The target was the bacterial divalent-cation tolerance protein CutA: MTRSTPKSPIVLAWTSCPDQAGAQAIAATLVGERLAACVNRIGGVSSTYFWDGRLQEDAEVLLVMKTTAARLPDLKARLLTLHPYELPELIAVEVVGGNESYLDWVRQGVALPNEALANED

The starting binder was a nanobody (VHH): EVQLVESGGGVVQPGGSLRLSCAASGFTSKKASYSWVRQAPGKGPEWVSSIYVGFGLILYADSVKGRFTISRDNSKNTLYLQMNSLRPEDTALYYCAKETWLTHRRRYYSSQGTLVTVSS

The site on CutA spanned helical residues such as A25, I26 and L82, strand residues including Y49, W51 and E60, and loops around D19 and from H83 to E89. It thus presented a mixture of aliphatic, aromatic and acidic side chains. Residues are numbered sequentially along each chain, without an antibody numbering scheme.

All structures were computed, and each change in binding reflects a model's assessment of the interface rather than a measurement. The starting nanobody, which could not be placed on CutA with confidence, served as the first running best.

The substitution R105H, in the binder's CDR3 loop, gave a large predicted gain. The nanobody now adopted a well-defined position, with H105 lying against target Y49 and W51 and hydrogen bonding to Y49 through both backbone and side chain. A compact, flat ring probably suited this aromatic patch better than the long, flexible arginine. This variant became the running best.

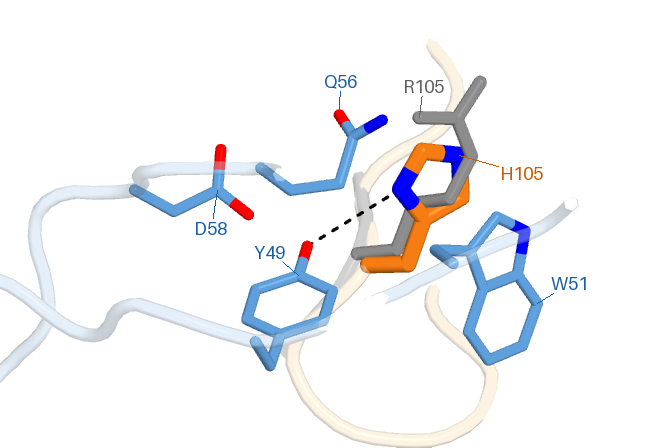
R105H is shown with the old side chain in gray, the new one in orange, and target Y49, W51, Q56 and D58 in blue. In every panel, a dashed line is a polar contact in that particular model; the description keeps to bonds found in a majority of the models.

With H105P, predicted affinity decreased sharply. The histidine's contacts with target Y49 and W51 gave way to a complex that could not be modelled reliably. Proline has no aromatic face, lacks a backbone NH and restricts the shape of a loop, any of which could have disrupted the pairing with Y49. Histidine was retained.

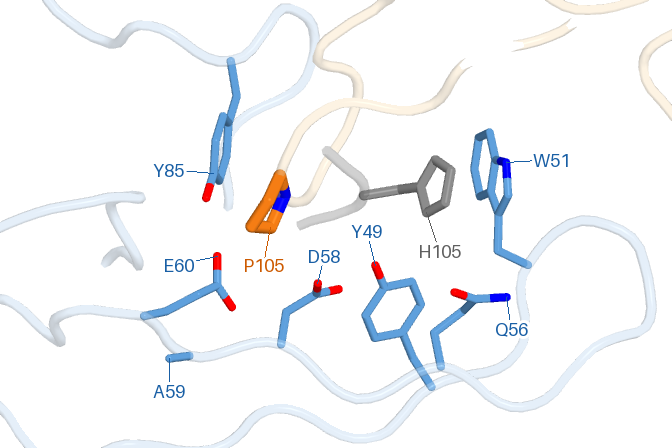
H105P is shown with target residues including Y49, W51 and Q56.

In CDR1, S33K was predicted to be helpful. Serine had made no persistent contact with CutA, whereas lysine formed a salt bridge with target D19. Its length and positive charge apparently let it engage a carboxylate that serine could not reach. K33 joined H105 in the running best.

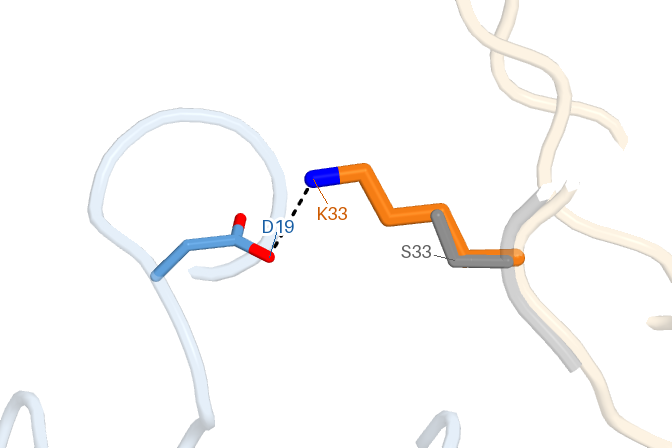
S33K is shown beside target D19.

The CDR3 substitution R107N left predicted affinity essentially unchanged. Arginine had only grazed target W51, and asparagine made no lasting contact, so there seemed to be little at stake at this edge of the interface. The substitution was not kept.

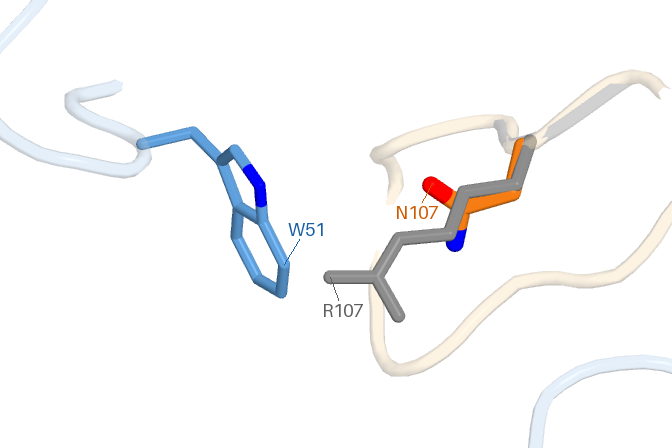
R107N is shown with target W51.

The combination L102F+H104R+H105F, all in CDR3, produced a predicted gain. Binder F102 preserved leucine's main-chain hydrogen bonds to target E86 and L87, and extended its packing from W51 and E86 to include L87. At binder position 104, histidine had rested against target Y49 and E60 and hydrogen bonded to E60. Arginine kept that packing, reached target Y85, and formed salt bridges with E60 and E89. Binder F105 retained the backbone hydrogen bond to target Y49 and the contacts with Y49 and W51, and added one with Q56.

Broader rings and a long cation between acidic residues were all plausible improvements, but this comparison could not divide the credit among them. All three substitutions were carried forward.

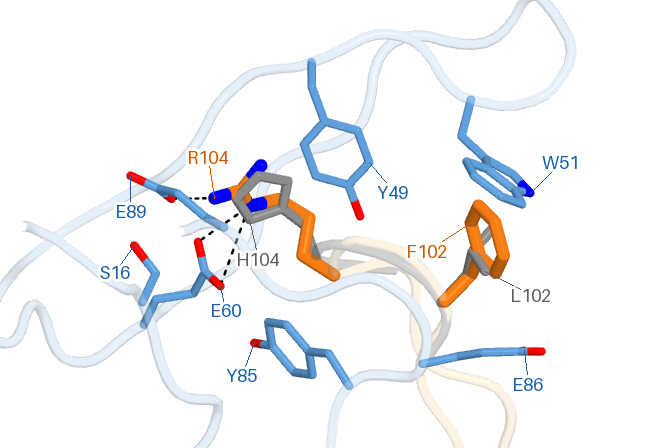
H104R and L102F are shown with target residues including Y49, W51, E60, Y85, E86 and E89.

A predicted loss followed from K31F in CDR1. Lysine had donated hydrogen bonds to the backbone of target L80, H83 and Y85 while lying along H83 and P84. Phenylalanine kept only the P84 contact, and a new contact between binder Y52 and target G22 did not make up the difference. Where a helix ends in a loop, as it does here, exposed carbonyl oxygens can accommodate an ammonium group, and the phenyl ring probably fared worse because it had no comparable donor. K31 stayed.

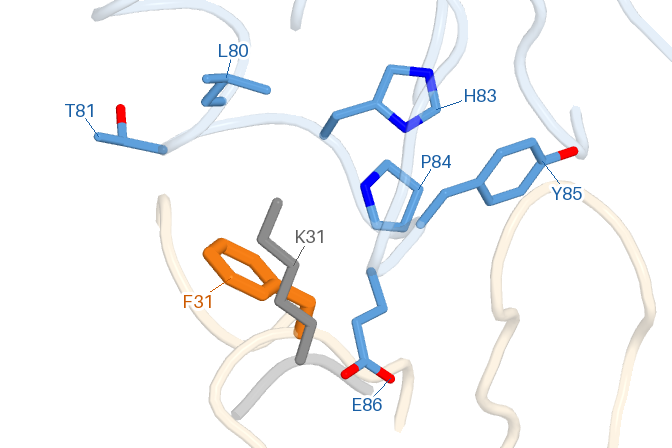
K31F is shown with target L80, T81, H83, P84, Y85 and E86.

In CDR2, Y52F was predicted to be harmful. Removing the tyrosine hydroxyl eliminated the hydrogen bond to target D19, and the remaining ring settled against target P84. Because the two side chains differ only by that hydroxyl, the result suggested that the polar contact was worth more than the new packing. Tyrosine was kept.

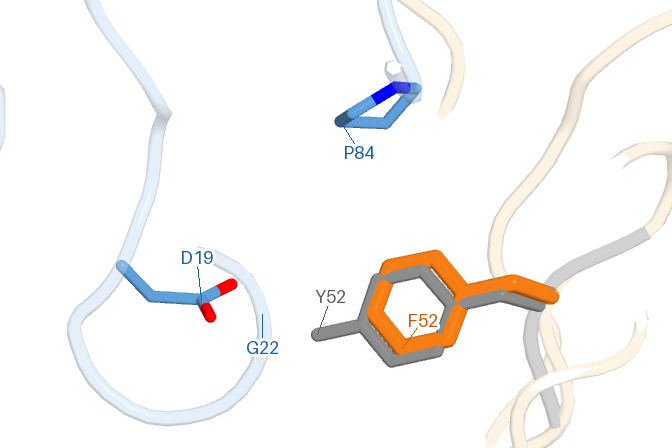
Y52F is shown among target D19, G22 and P84.

The variant Y52L+F102G+T103S suffered a large predicted loss and was discarded. No dependable binding arrangement emerged. Leucine could not reproduce the hydrogen bond from binder Y52 to target D19, and glycine removed the ring that had covered target W51, E86 and L87. Glycine may also have loosened a stretch of CDR3 that paired with the target backbone. Binder T103 had only brushed target W51, Y85 and L87, although its share in the loss could not be separated from the others.

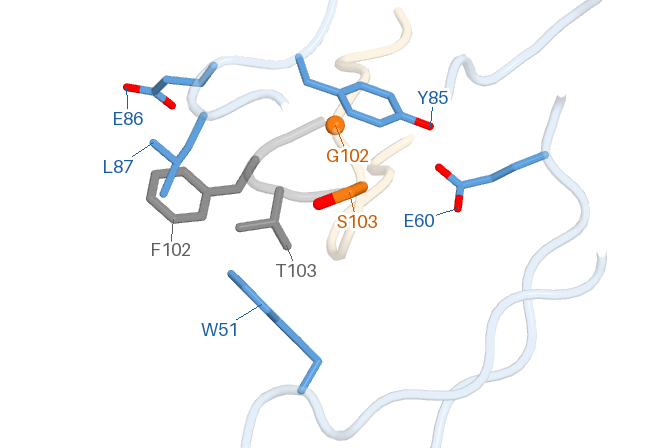
F102G and T103S are shown with the variant laid onto the earlier design's pose, near target W51, E60, Y85, E86 and L87.

G54L, in CDR2, was predicted to be harmless but offered no advantage. Leucine turned a glancing contact with target T81 into fuller packing. Elsewhere, binder Y52 gained contact with target P84, while binder K31 stopped packing against target H83. These shifts may have offset one another, or each may have mattered little. The running best kept glycine.

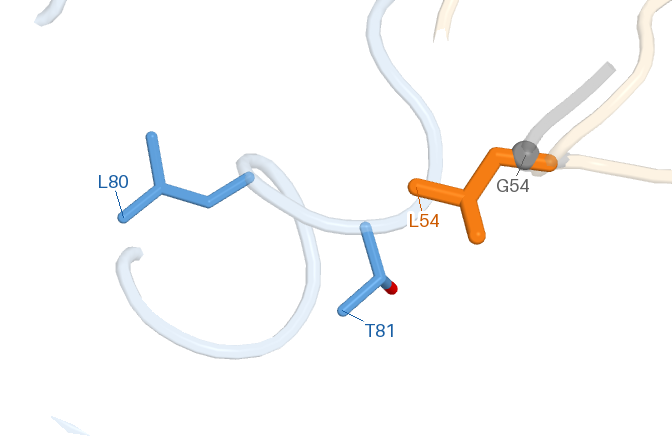
G54L is shown next to target L80 and T81.

Predicted affinity decreased with K33T. The salt bridge to target D19 disappeared, and threonine, like the original serine, found no stable partner on CutA. Both short, neutral side chains had now fallen behind lysine, which supported the inference that this position needed reach and positive charge. K33 was retained.

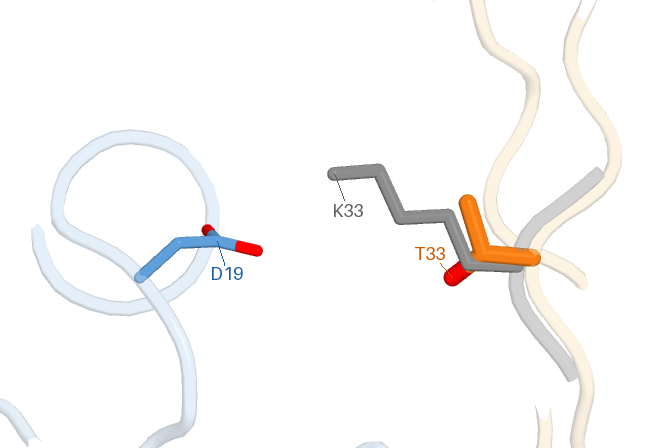
K33T is shown with target D19.

The reversion F105H made no appreciable difference to predicted affinity. Histidine maintained the backbone hydrogen bond to target Y49 and the packing against Y49 and W51, and exchanged the Q56 contact for a hydrogen bond to W51. Either ring therefore seemed adequate, implying that the earlier gain from L102F+H104R+H105F came mainly from position 102, position 104 or both. F105 remained in the running best.

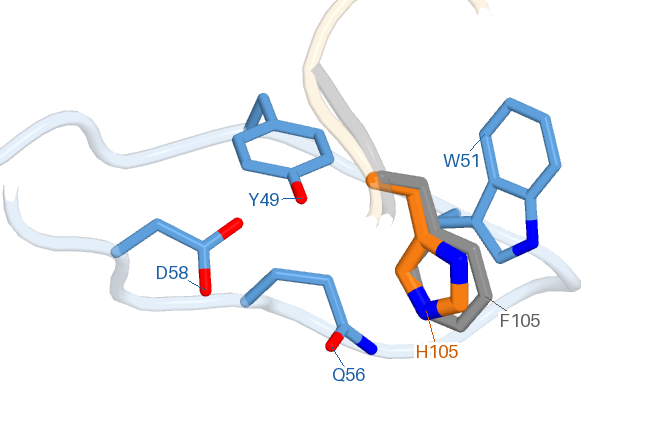
F105H is shown with target Y49, W51, Q56 and D58.

K31S led to a predicted loss and was not adopted. Serine still hydrogen bonded to the backbone of target H83 and touched P84, but it lost lysine's bonds to L80 and Y85 and its packing along H83. Taken with K31F, this suggested that neither bulk nor a short polar group could replace a long side chain ending in a charged donor.

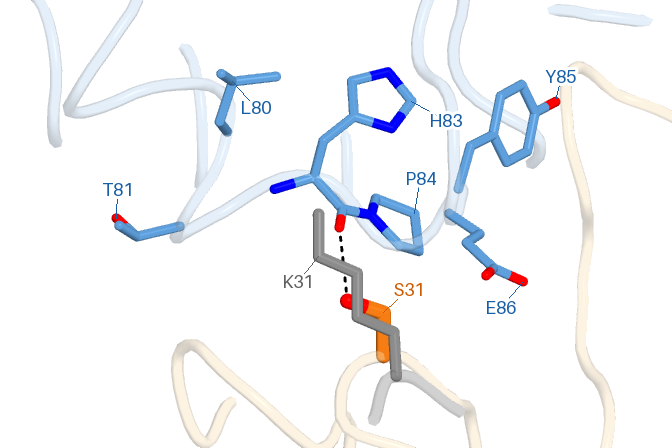
K31S is shown alongside target L80, T81, H83, P84, Y85 and E86.

Together, K31Q+Y52L+W101F were predicted to be very harmful, and the binder's placement became uncertain. In the running best, binder K31 had engaged the target backbone around H83, and Y52 had bonded to target D19. Binder W101 had nestled against target P18, P84 and Y85 while pairing its backbone with that of E86. The substitutions removed a charge, a phenol group and part of a broad aromatic surface at once, so the loss could not be assigned to any one of them. None was kept.

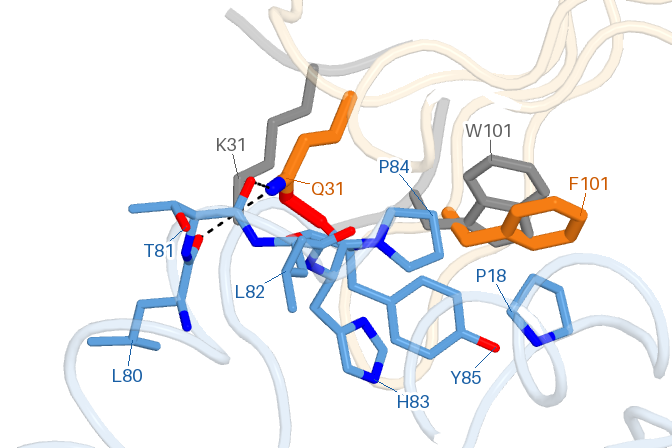
K31Q and W101F are shown with target P18 and the segment from L80 to Y85.

F105P caused a steep decrease in predicted affinity and was rejected. Phenylalanine had contacted target Y49, W51 and Q56, but with proline no credible complex was obtained, just as with H105P. Both tolerated residues at this position offered an aromatic ring and a backbone hydrogen bond to target Y49. Proline removed the first and probably interfered with the second.

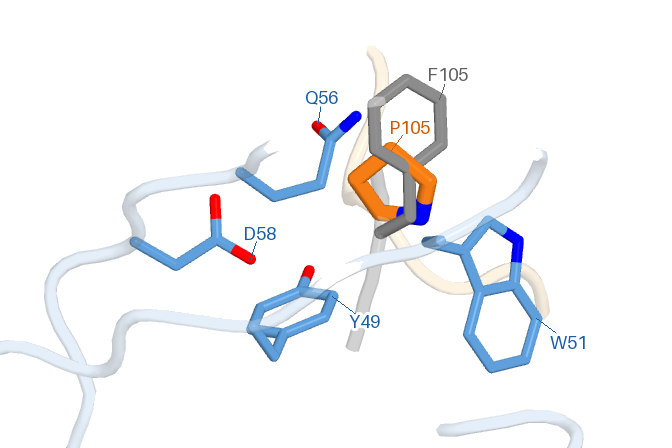
F105P is shown near target Y49, W51, Q56 and D58.

Neither a gain nor a loss was predicted for F102Y. Tyrosine reproduced phenylalanine's packing against target W51, E86 and L87, along with the main-chain hydrogen bonds to E86 and L87. Unlike the hydroxyl of binder Y52, this one found no hydrogen-bonding partner on the target and appeared merely to be tolerated. F102 stayed.

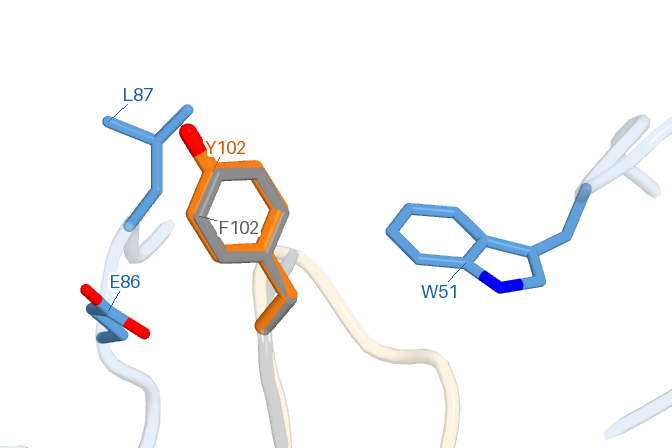
F102Y is shown with target W51, E86 and L87.

For Y52K+T103R+R104K, the predicted loss was large, and the nanobody no longer had a clear position on CutA. The variant replaced the tyrosine that had bonded to target D19 and put a bulky arginine where threonine had made only light contact. It also exchanged the guanidinium group that had bridged target E60 and E89 for a smaller ammonium group. The individual effects were unresolved, but extra positive charge near acidic residues was evidently not sufficient. The running best was unchanged.

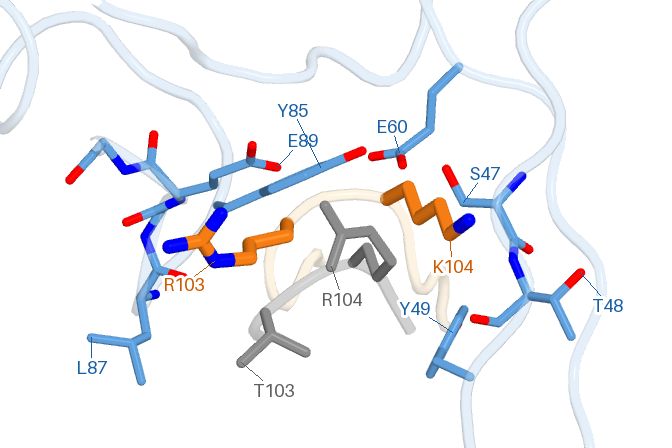
R104K and T103R are shown with the variant laid onto the earlier design's pose, near target residues including Y49, E60, Y85, L87 and E89.

The best design overall carried S33K+L102F+H104R+R105F and showed a large predicted gain over the start, with a confidently modelled interface. Its sequence was: EVQLVESGGGVVQPGGSLRLSCAASGFTSKKAKYSWVRQAPGKGPEWVSSIYVGFGLILYADSVKGRFTISRDNSKNTLYLQMNSLRPEDTALYYCAKETWFTRFRRYYSSQGTLVTVSS

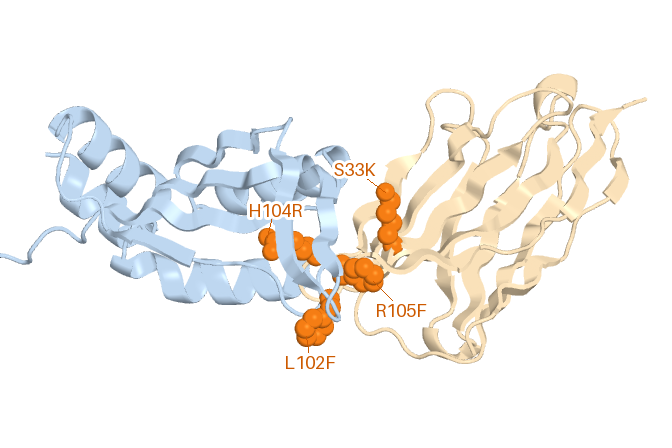
The whole final complex is shown with the target in pale blue, the binder in pale orange, and the side chains that differ from the start as orange spheres.

The predictions favored a binder whose CDR3 combined backbone hydrogen bonds with aromatic packing. Binder W101 and F102 paired with the target main chain at E86 and L87, and position 102 accepted phenylalanine or tyrosine. Position 105 called for a ring, histidine or phenylalanine, against target Y49 and W51. Between them, binder R104 spanned target E60 and E89, although neither its contribution nor that of W101 was tested alone.

Outside CDR3, the predictions favored well-placed polar groups: lysine at binder position 31 for the target backbone at L80, H83 and Y85, and lysine at 33 with tyrosine at 52 for target D19. Binder F55 and L57, which were never varied, supplied hydrophobic contact around target A25, while the substitutions tried at binder positions 54 and 107 mattered little. The predictions argued against proline or arginine at 105, short polar side chains at 31 or 33, phenylalanine at 31 or 52, and combinations that stripped several established contacts at once.